Reading a nanobody's interface with a STAS domain

The surface this nanobody covers on its target, a STAS domain-containing protein, runs from a helix across a loop to a strand near the end of the chain. It offers exposed backbone for hydrogen bonding, several acidic side chains, and nonpolar patches of proline, isoleucine and valine.

Target sequence: MTQPTPDPAAPAAGLRVEPLIGRTGFQATGEVNAVNRSMWESALDASVAAAGSGALAGPVVHLDLSELTRVDAGGAAAVAASAGRLGPDGRIVLHSPPPHLPRILDVLWPRVPGIEVEP

Starting nanobody: QGQLVESGGGLVQPGGSLRLSCADAGSGFATDAVAWYRQAPGKERELVARIEASGGTFYADFVKGRFTISRDNAKSTLYLQMNSLKPEDTAMYYCARIERLGTTRVFYWGQGTRVTVSA

Folding the sequences together gives this model.
């Protein structure tokens, strides 16, 4: 017996987010743009909330961006805002981000502490 | 372009000593901060010691004078002299070169060298 409908393709507008296993944060695939910014912001919000609930050495959020090809300035703003919400001991670690993301952060948010990049 | 290659790890008795080395074949060694981190199973990587391009040093509290970080810019090599080793120092030890983009830190990691301290 076959299923009545197949599983649809990835979310519209080219962004998929999946929670990481064993770490607070998510993997993102595709692009971050104005159409999908609310999905990106919701994933960040959830990660920030989860990171604050028991960290011994300060909250840490991990983003696996190895499959992310592009992030616009609005997407970068969300990362900066999330770093701010983690507090002075908090960190967001960007794993393999598209190279323009750290440069946008440096140009537009050069004073936001707690952003780390692993290329 | 550059690669960081750690060496000098091994098995040692409590109270013993090891000297870790990290050779950087890339550019930026003389102008960037360089550091040793460690990671025990199931834990986040943690800073052990950092040395700035200016020569300034920082040590994690758990070091308590037992370790000494140094750099040789002519050889593009970072060192960690580890004395009075304890079982709690057992971990993979990673060399990092840290490029600054404003307050954002870009980490370039080596593959690690294992240190095991056991009776």
């Amino acid at each position: 017996m076959t299923q009545p409908t197949p599983d649809p393709a990835a979310p519209a507008a080219g962004l998929r987010v999946e929670p990481l296993i064993g770490r607070t944060g998510f993997q993102a695939t595709g692009e971050v743009n104005a159409v999908n910014r609310s999905m990106w912001e919701s994933a960040l919000d959830a990660s920030v909330a989860a990171a604050g609930s028991g960290a011994l050495a300060g909250p840490v959020v991990h983003l696996d961006l190895s499959e992310l090809t592009r992030v616009d300035a609005g997407g970068a703003a969300a990362v900066a805002a999330s770093a701010g919400r983690l507090g002075p001991d908090g960190r967001i670690v960007l794993h393999s981000p598209p190279p323009h993301l750290p440069r946008i952060l440096d140009v537009l948010w050069p004073r936001v502490p707690g952003i780390e990049v692993e290329p | 372009q550059g690669q960081l290659v750690e060496s000098g790890g091994g098995l040692v008795q409590p109270g013993g000593s090891l000297r870790l080395s990290c050779a950087d074949a890339g550019s930026g060694f003389a102008t960037d901060a360089v550091a040793w981190y460690r990671q025990a199973p199931g834990k986040e990587r943690e800073l052990v010691a950092r040395i700035e391009a200016s020569g300034g040093t920082f040590y994690a509290d758990f070091v308590k004078g037992r370790f000494t970080i140094s750099r040789d810019n002519a050889k593009s090599t970072l060192y960690l002299q580890m004395n009075s080793l304890k079982p709690e120092d057992t971990a993979m030890y990673y060399c990092a070169r840290i490029e600054r983009l404003g307050t954002t830190r870009v980490f370039y990691w080596g593959q690690g060298t294992r240190v095991t301290v056991s009776a």

Numbering runs sequentially along each chain and follows no antibody scheme. The binder's third complementarity-determining loop, CDR3, supplies most of the contacts through residues 101 to 108, while its framework residues Glu44 and Trp109 reach target His62 and Glu118. Every verdict on binding comes from a predicted interface, so structures and outcomes alike are computed, not measured. Each mutant is made from, and compared with, the best design so far, called the reference.

Will p.Phe107Ile and p.Tyr108Phe, both in CDR3, let the binder engage the target more strongly?

Prediction: No, less strongly. In the reference, binder Phe107 lies against target Glu116 and shares a backbone hydrogen bond with target Val117, while binder Tyr108 rests on target Pro119. The mutant cannot be placed reliably, so the cost could come from the lost ring, the lost hydroxyl or both. The starting design remains the reference.

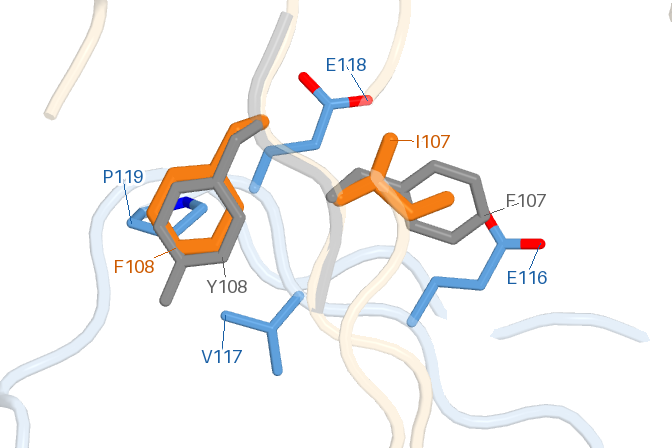
The mutations p.Phe107Ile and p.Tyr108Phe, with old side chains in gray, new ones in orange and target Glu116 to Pro119 in blue. In every panel, a dashed line is a polar contact in that particular model; the text counts only contacts that most of the models share.

How does binding shift, if at all, with the CDR3 mutations p.Leu101Phe and p.Thr103Ala?

Prediction: It shifts upward. Binder Phe101 touches Pro102 and Asp106 of the target helix, as leucine does. Binder Ala103 gives up threonine's side-chain hydrogen bonds to the backbone of target Pro110 and Val112, but keeps its own backbone bond to Pro110 and its contact with target Arg111. Binder Arg105 also gains a salt bridge to target Glu116. This mutant becomes the reference.

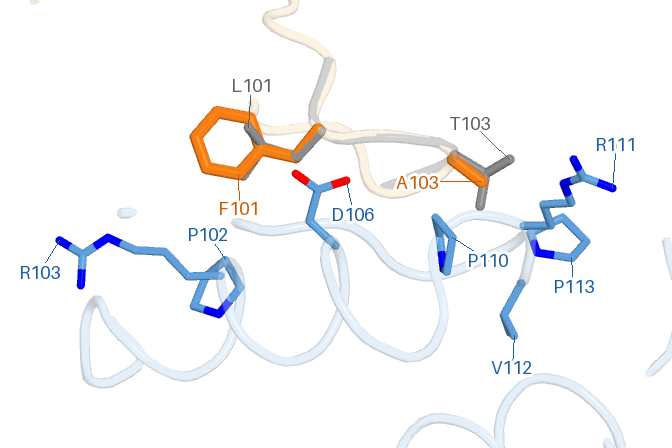
The mutations p.Leu101Phe and p.Thr103Ala with target Pro102, Asp106 and Pro110 to Pro113.

How does p.Phe101Leu, a return to leucine, alter the way the binder recognises the target?

Prediction: Recognition improves. Both side chains meet target Pro102 and Asp106, so the contacts do not explain the preference. This new reference differs from the start only by p.Thr103Ala, which therefore earns the credit for the gain so far.

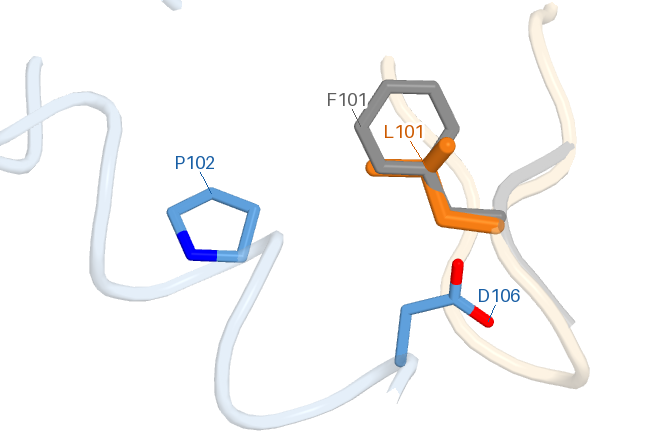
The mutation p.Phe101Leu beside target Pro102 and Asp106.

Will p.Leu101Asp with p.Gly102Gln give the binder a stronger hold?

Prediction: No, a far weaker one. The reference sets binder Leu101 on the target helix and bonds the backbone of binder Gly102 to target Asp106. No dependable arrangement emerges for the mutant. An aspartate so near Asp106 may be repelled, and glutamine adds bulk where there is none. Neither mutation is kept.

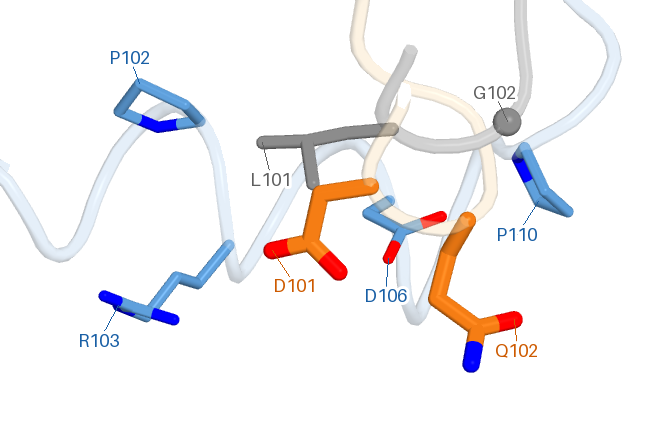
The mutations p.Leu101Asp and p.Gly102Gln, laid onto the reference pose, with target Pro102, Arg103, Asp106 and Pro110.

Which way does binding move, if at all, with p.Thr104Asp and p.Tyr108Asp in CDR3?

Prediction: It moves sharply downward. Binder Thr104 and Tyr108 lean on target Ile115 and Pro119 in the reference, whereas the mutant's position is uncertain. Carboxylates are costly to take out of water, and these nonpolar partners probably offer little in return.

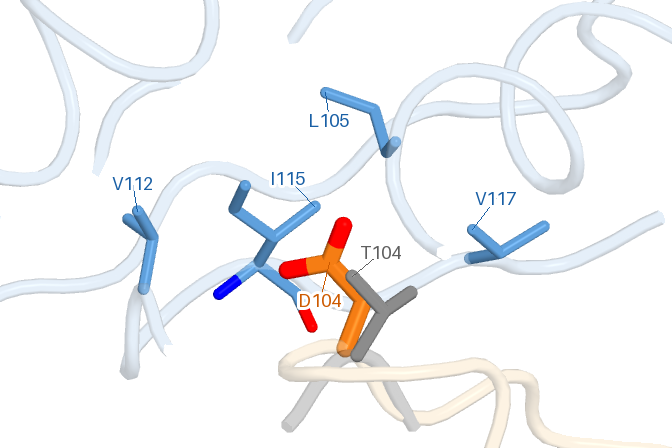
The mutation p.Thr104Asp, laid onto the reference pose, with target Leu105, Val112, Ile115 and Val117.

What do p.Gly102Glu and p.Phe107His do to recognition?

Prediction: Recognition worsens greatly. The mutant has no trustworthy bound structure, so we reason from the reference. Glutamate would bring a negative charge to a position that bonds to target Asp106, and histidine would offer target Glu116 a smaller, more polar ring. Either could be responsible.

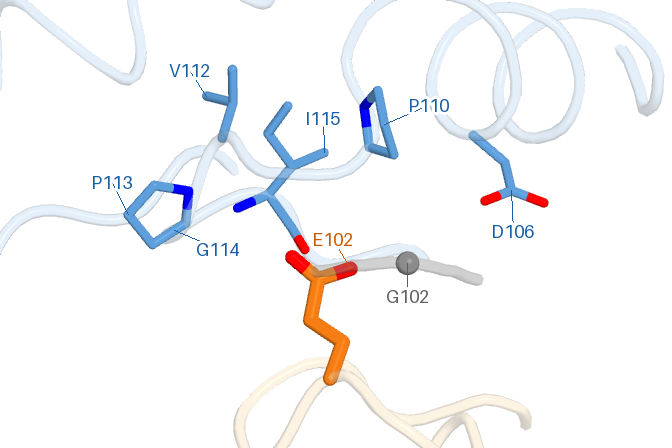
The mutation p.Gly102Glu, laid onto the reference pose, with target Asp106, Pro110 and Val112 to Ile115.

Will the CDR3 pair p.Leu101Val and p.Val106Ile make the binder engage more strongly?

Prediction: No, far less strongly. Binder Ile106 keeps valine's contacts with target Val117 and Pro119. Binder Val101 still touches target Asp106 but loses target Pro102, which suggests that the shorter side chain cannot span this part of the helix.

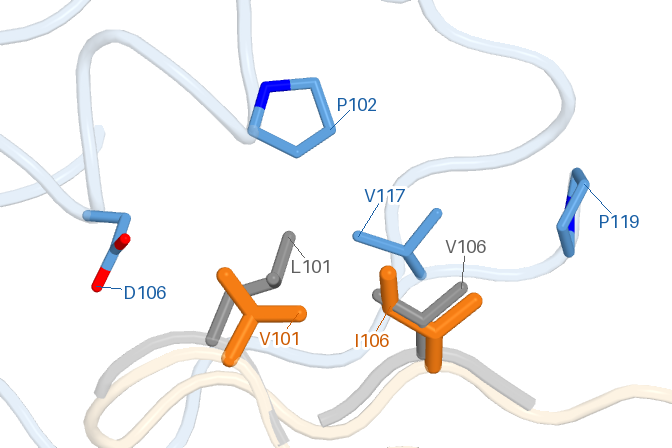
The mutations p.Leu101Val and p.Val106Ile with target Pro102, Asp106, Val117 and Pro119.

Can you tell how binding shifts, if at all, with p.Gly102His and p.Val106Lys?

Prediction: It shifts far downward. Where the mutant sits is unclear. Histidine may crowd the place where binder Gly102 approaches target Asp106, and lysine would put a charge where binder Val106 meets nonpolar target Val117 and Pro119.

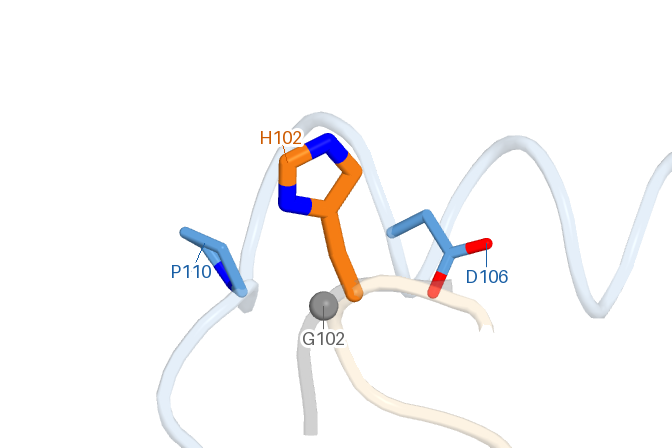
The mutation p.Gly102His near target Asp106 and Pro110.

How does p.Arg105Phe, in the middle of CDR3, alter recognition?

Prediction: Recognition becomes much worse. Binder Arg105 pairs its backbone with target Ile115 and Val117 and forms a salt bridge with target Glu116. Phenylalanine could in principle make the same backbone bonds, yet the mutant finds no convincing fit. With only one mutation present, the arginine side chain evidently matters, plausibly through its charge.

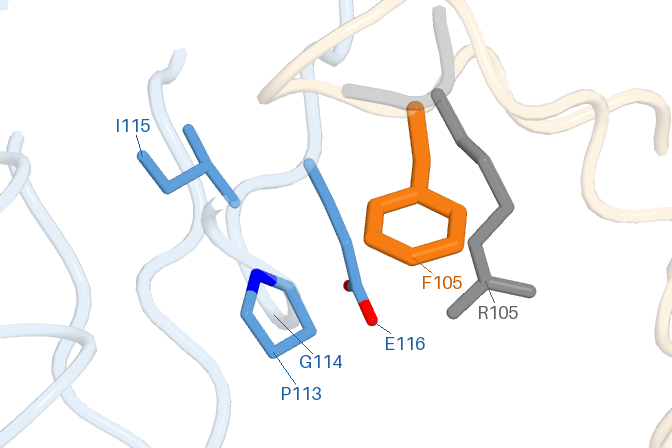
The mutation p.Arg105Phe alongside target Pro113 to Glu116.

Will p.Val106Ile on its own let the binder engage more strongly?

Prediction: No, about as strongly. Isoleucine covers target Val117 and Pro119 just as valine does, and the reference keeps valine. This also points to p.Leu101Val as the source of the large loss when those two mutations are combined.

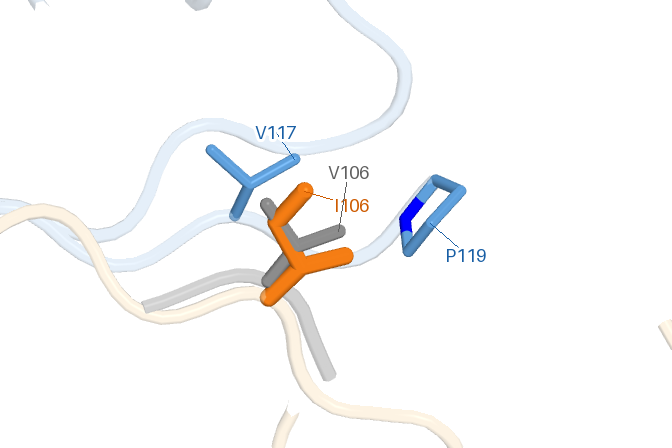
The mutation p.Val106Ile with target Val117 and Pro119.

What shift in binding, if any, follows from p.Leu101Asp with p.Gly102Val?

Prediction: A large downward one. The reference's contacts with target Pro102 and Asp106 give way to an uncertain placement. Aspartate again brings like charges together, and branched valine may restrict a backbone that glycine leaves flexible, though the two effects cannot be separated.

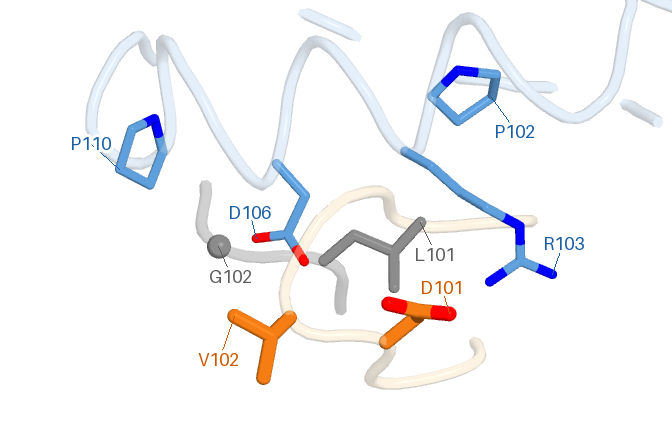
The mutations p.Leu101Asp and p.Gly102Val, laid onto the reference pose, with target Pro102, Arg103, Asp106 and Pro110.

How does recognition respond to p.Thr104Phe and p.Tyr108Val?

Prediction: It worsens greatly. The mutant's contacts cannot be read with any assurance. A phenyl ring may be too large for the spot where binder Thr104 meets target Ile115, and valine may be too short to replace binder Tyr108 against target Pro119.

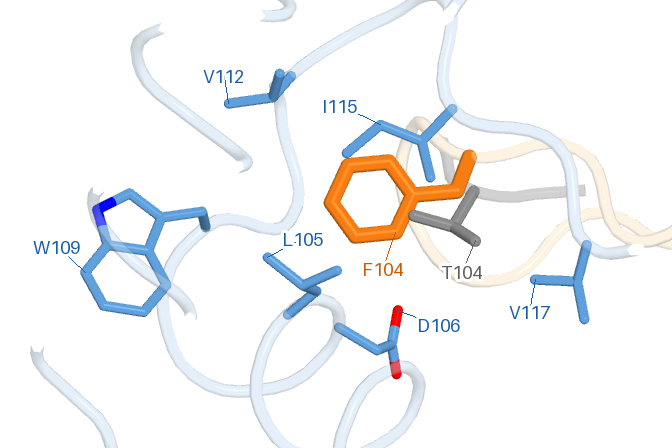
The mutation p.Thr104Phe among target Leu105, Asp106, Trp109, Val112, Ile115 and Val117.

Will p.Phe107Trp with p.Tyr108Asn strengthen the binder's engagement?

Prediction: No, it becomes far weaker. The mutant does not settle into a credible complex. Tryptophan needs more room than phenylalanine beside target Glu116, and asparagine removes the aromatic face that probably suits target Pro119. The reference still carries only p.Thr103Ala.

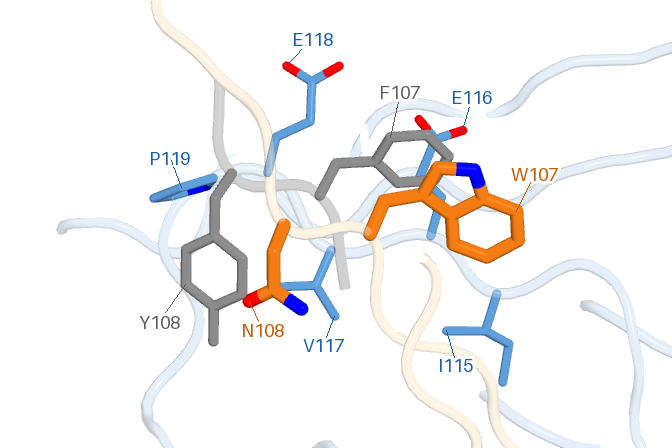
The mutations p.Phe107Trp and p.Tyr108Asn along target Ile115 to Pro119.

How does binding shift, if at all, with p.Asp32Asn in CDR1 and p.Thr104Ile in CDR3?

Prediction: It shifts upward. Where binder Thr104 touches only target Ile115, Ile104 also reaches target Pro102, Asp106 and Val117, bridging helix and strand. Binder Leu101 gains contact with target Arg103, and binder Glu44 recovers the hydrogen bond to target His62 seen at the start. Meanwhile binder Gly102 loses its bond to Asp106, and binder Ala103 lets go of target Pro110 and Arg111.

Binder residue 32 has no lasting contact in either form, so the broader nonpolar packing of isoleucine is the likelier cause, although neither mutation is tested alone. Both pass into the new reference.

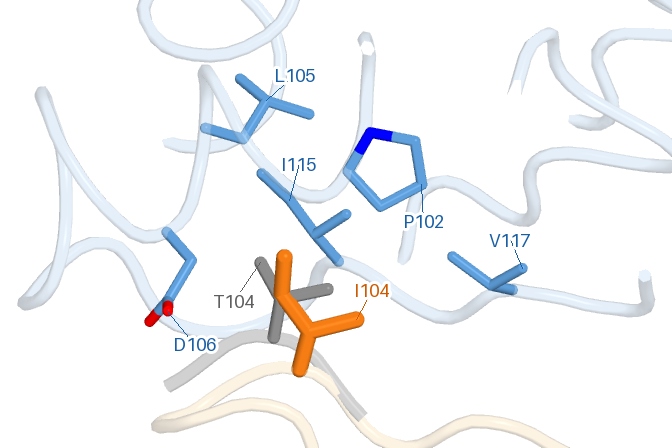
The mutation p.Thr104Ile among target Pro102, Leu105, Asp106, Ile115 and Val117.

How do p.Leu101Phe and p.Phe107Trp alter the way the binder recognises the target?

Prediction: Recognition worsens sharply. In the reference, binder Leu101 lies against target Pro102, Arg103 and Asp106, and binder Phe107 against target Glu116. With both enlarged, no reliable docking is found. Crowding is a reasonable guess, but it cannot be pinned on either position.

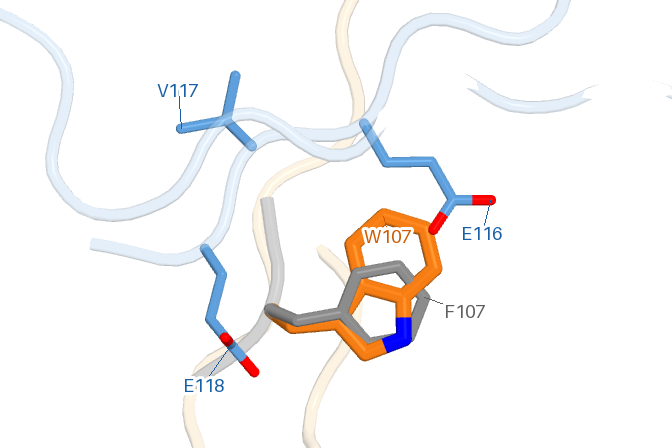
The mutation p.Phe107Trp beside target Glu116, Val117 and Glu118.

Will p.Gly102Tyr let the binder hold the target more strongly?

Prediction: No, far less strongly. Binder Gly102 only grazes target Asp106, whereas Tyr102 makes a backbone hydrogen bond to it and rests on target Pro110. Binder Ala103 picks up those same partners, and binder Ile104 gains target Leu105. However, binder Leu101 loses target Arg103 and Asp106, and Ile104 loses target Val117. The loop appears to rearrange around the ring, giving up packing worth more than the new contacts.

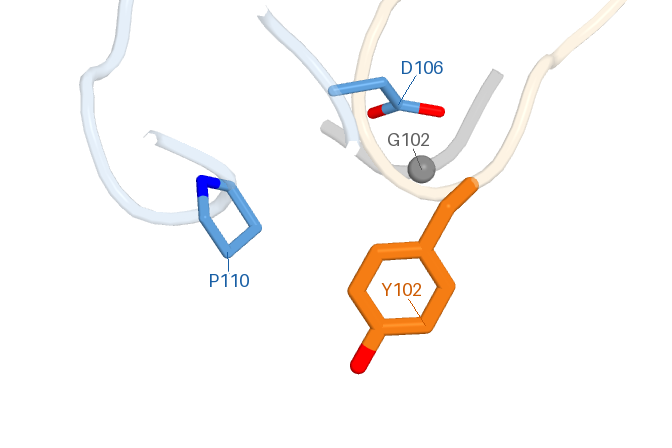
The mutation p.Gly102Tyr with target Asp106 and Pro110.

Does binding shift with p.Ser54Asp in CDR2 and p.Val106Ile in CDR3?

Prediction: It does not shift appreciably. Neither serine nor aspartate at binder position 54 engages the target steadily, and binder Ile106 retains target Val117 and Pro119. Binder Leu101 slips off target Arg103 at no evident cost. The reference stays as it is.

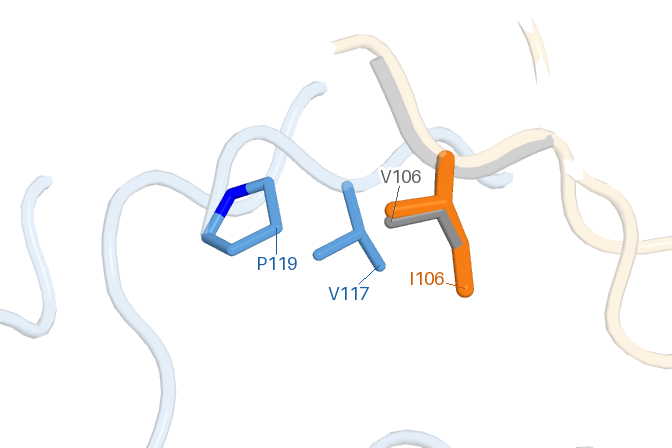
The mutation p.Val106Ile next to target Val117 and Pro119.

How do p.Phe107Tyr and p.Tyr108Met change recognition?

Prediction: Recognition worsens. Binder Tyr107 preserves the contact with target Glu116 and the backbone bond to target Val117, and binder Met108 still meets target Pro119. Farther away, binder Glu44 loses its bond to target His62, and binder Ile104 loses target Asp106. The pair may subtly change how the nanobody sits, and neither mutation is kept.

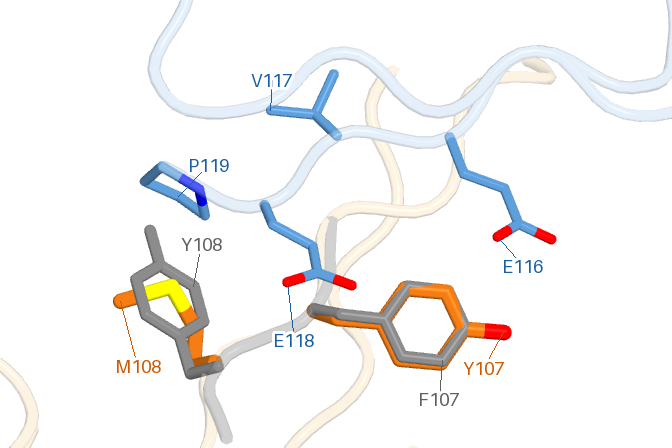
The mutations p.Phe107Tyr and p.Tyr108Met along target Glu116 to Pro119.

The best design overall carries p.Asp32Asn, p.Thr103Ala and p.Thr104Ile. It is predicted to bind far better than the start, and its interface is modelled with confidence.

Final nanobody: QGQLVESGGGLVQPGGSLRLSCADAGSGFATNAVAWYRQAPGKERELVARIEASGGTFYADFVKGRFTISRDNAKSTLYLQMNSLKPEDTAMYYCARIERLGAIRVFYWGQGTRVTVSA

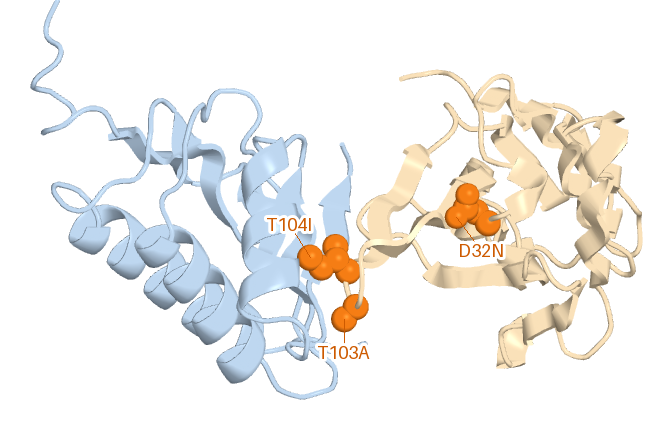
The whole final complex, with the target in pale blue, the binder in pale orange and side chains that differ from the start as orange spheres.

What, then, does this target want from a binder? The predictions favor a CDR3 that pairs its backbone with the strand at target Val117 while laying aliphatic side chains against the helix. On the binder, that means leucine at 101 over valine or phenylalanine, glycine at 102, alanine over threonine at 103, and probably isoleucine at 104 to reach both helix and strand.

Along the strand, they favor binder Arg105 opposite target Glu116, valine or isoleucine at binder position 106, and binder Phe107 and Tyr108, although those two are only ever changed alongside another residue. Framework Glu44 and Trp109 complete the modelled interface at target His62 and Glu118.

The predictions disfavor larger residues at binder position 102, replacing the salt-bridging arginine with phenylalanine, and combinations that bring acidic groups near target Asp106 or charges onto the nonpolar patches. They also caution against judging by hydrogen bonds alone, since the best design gives up several that the starting nanobody makes.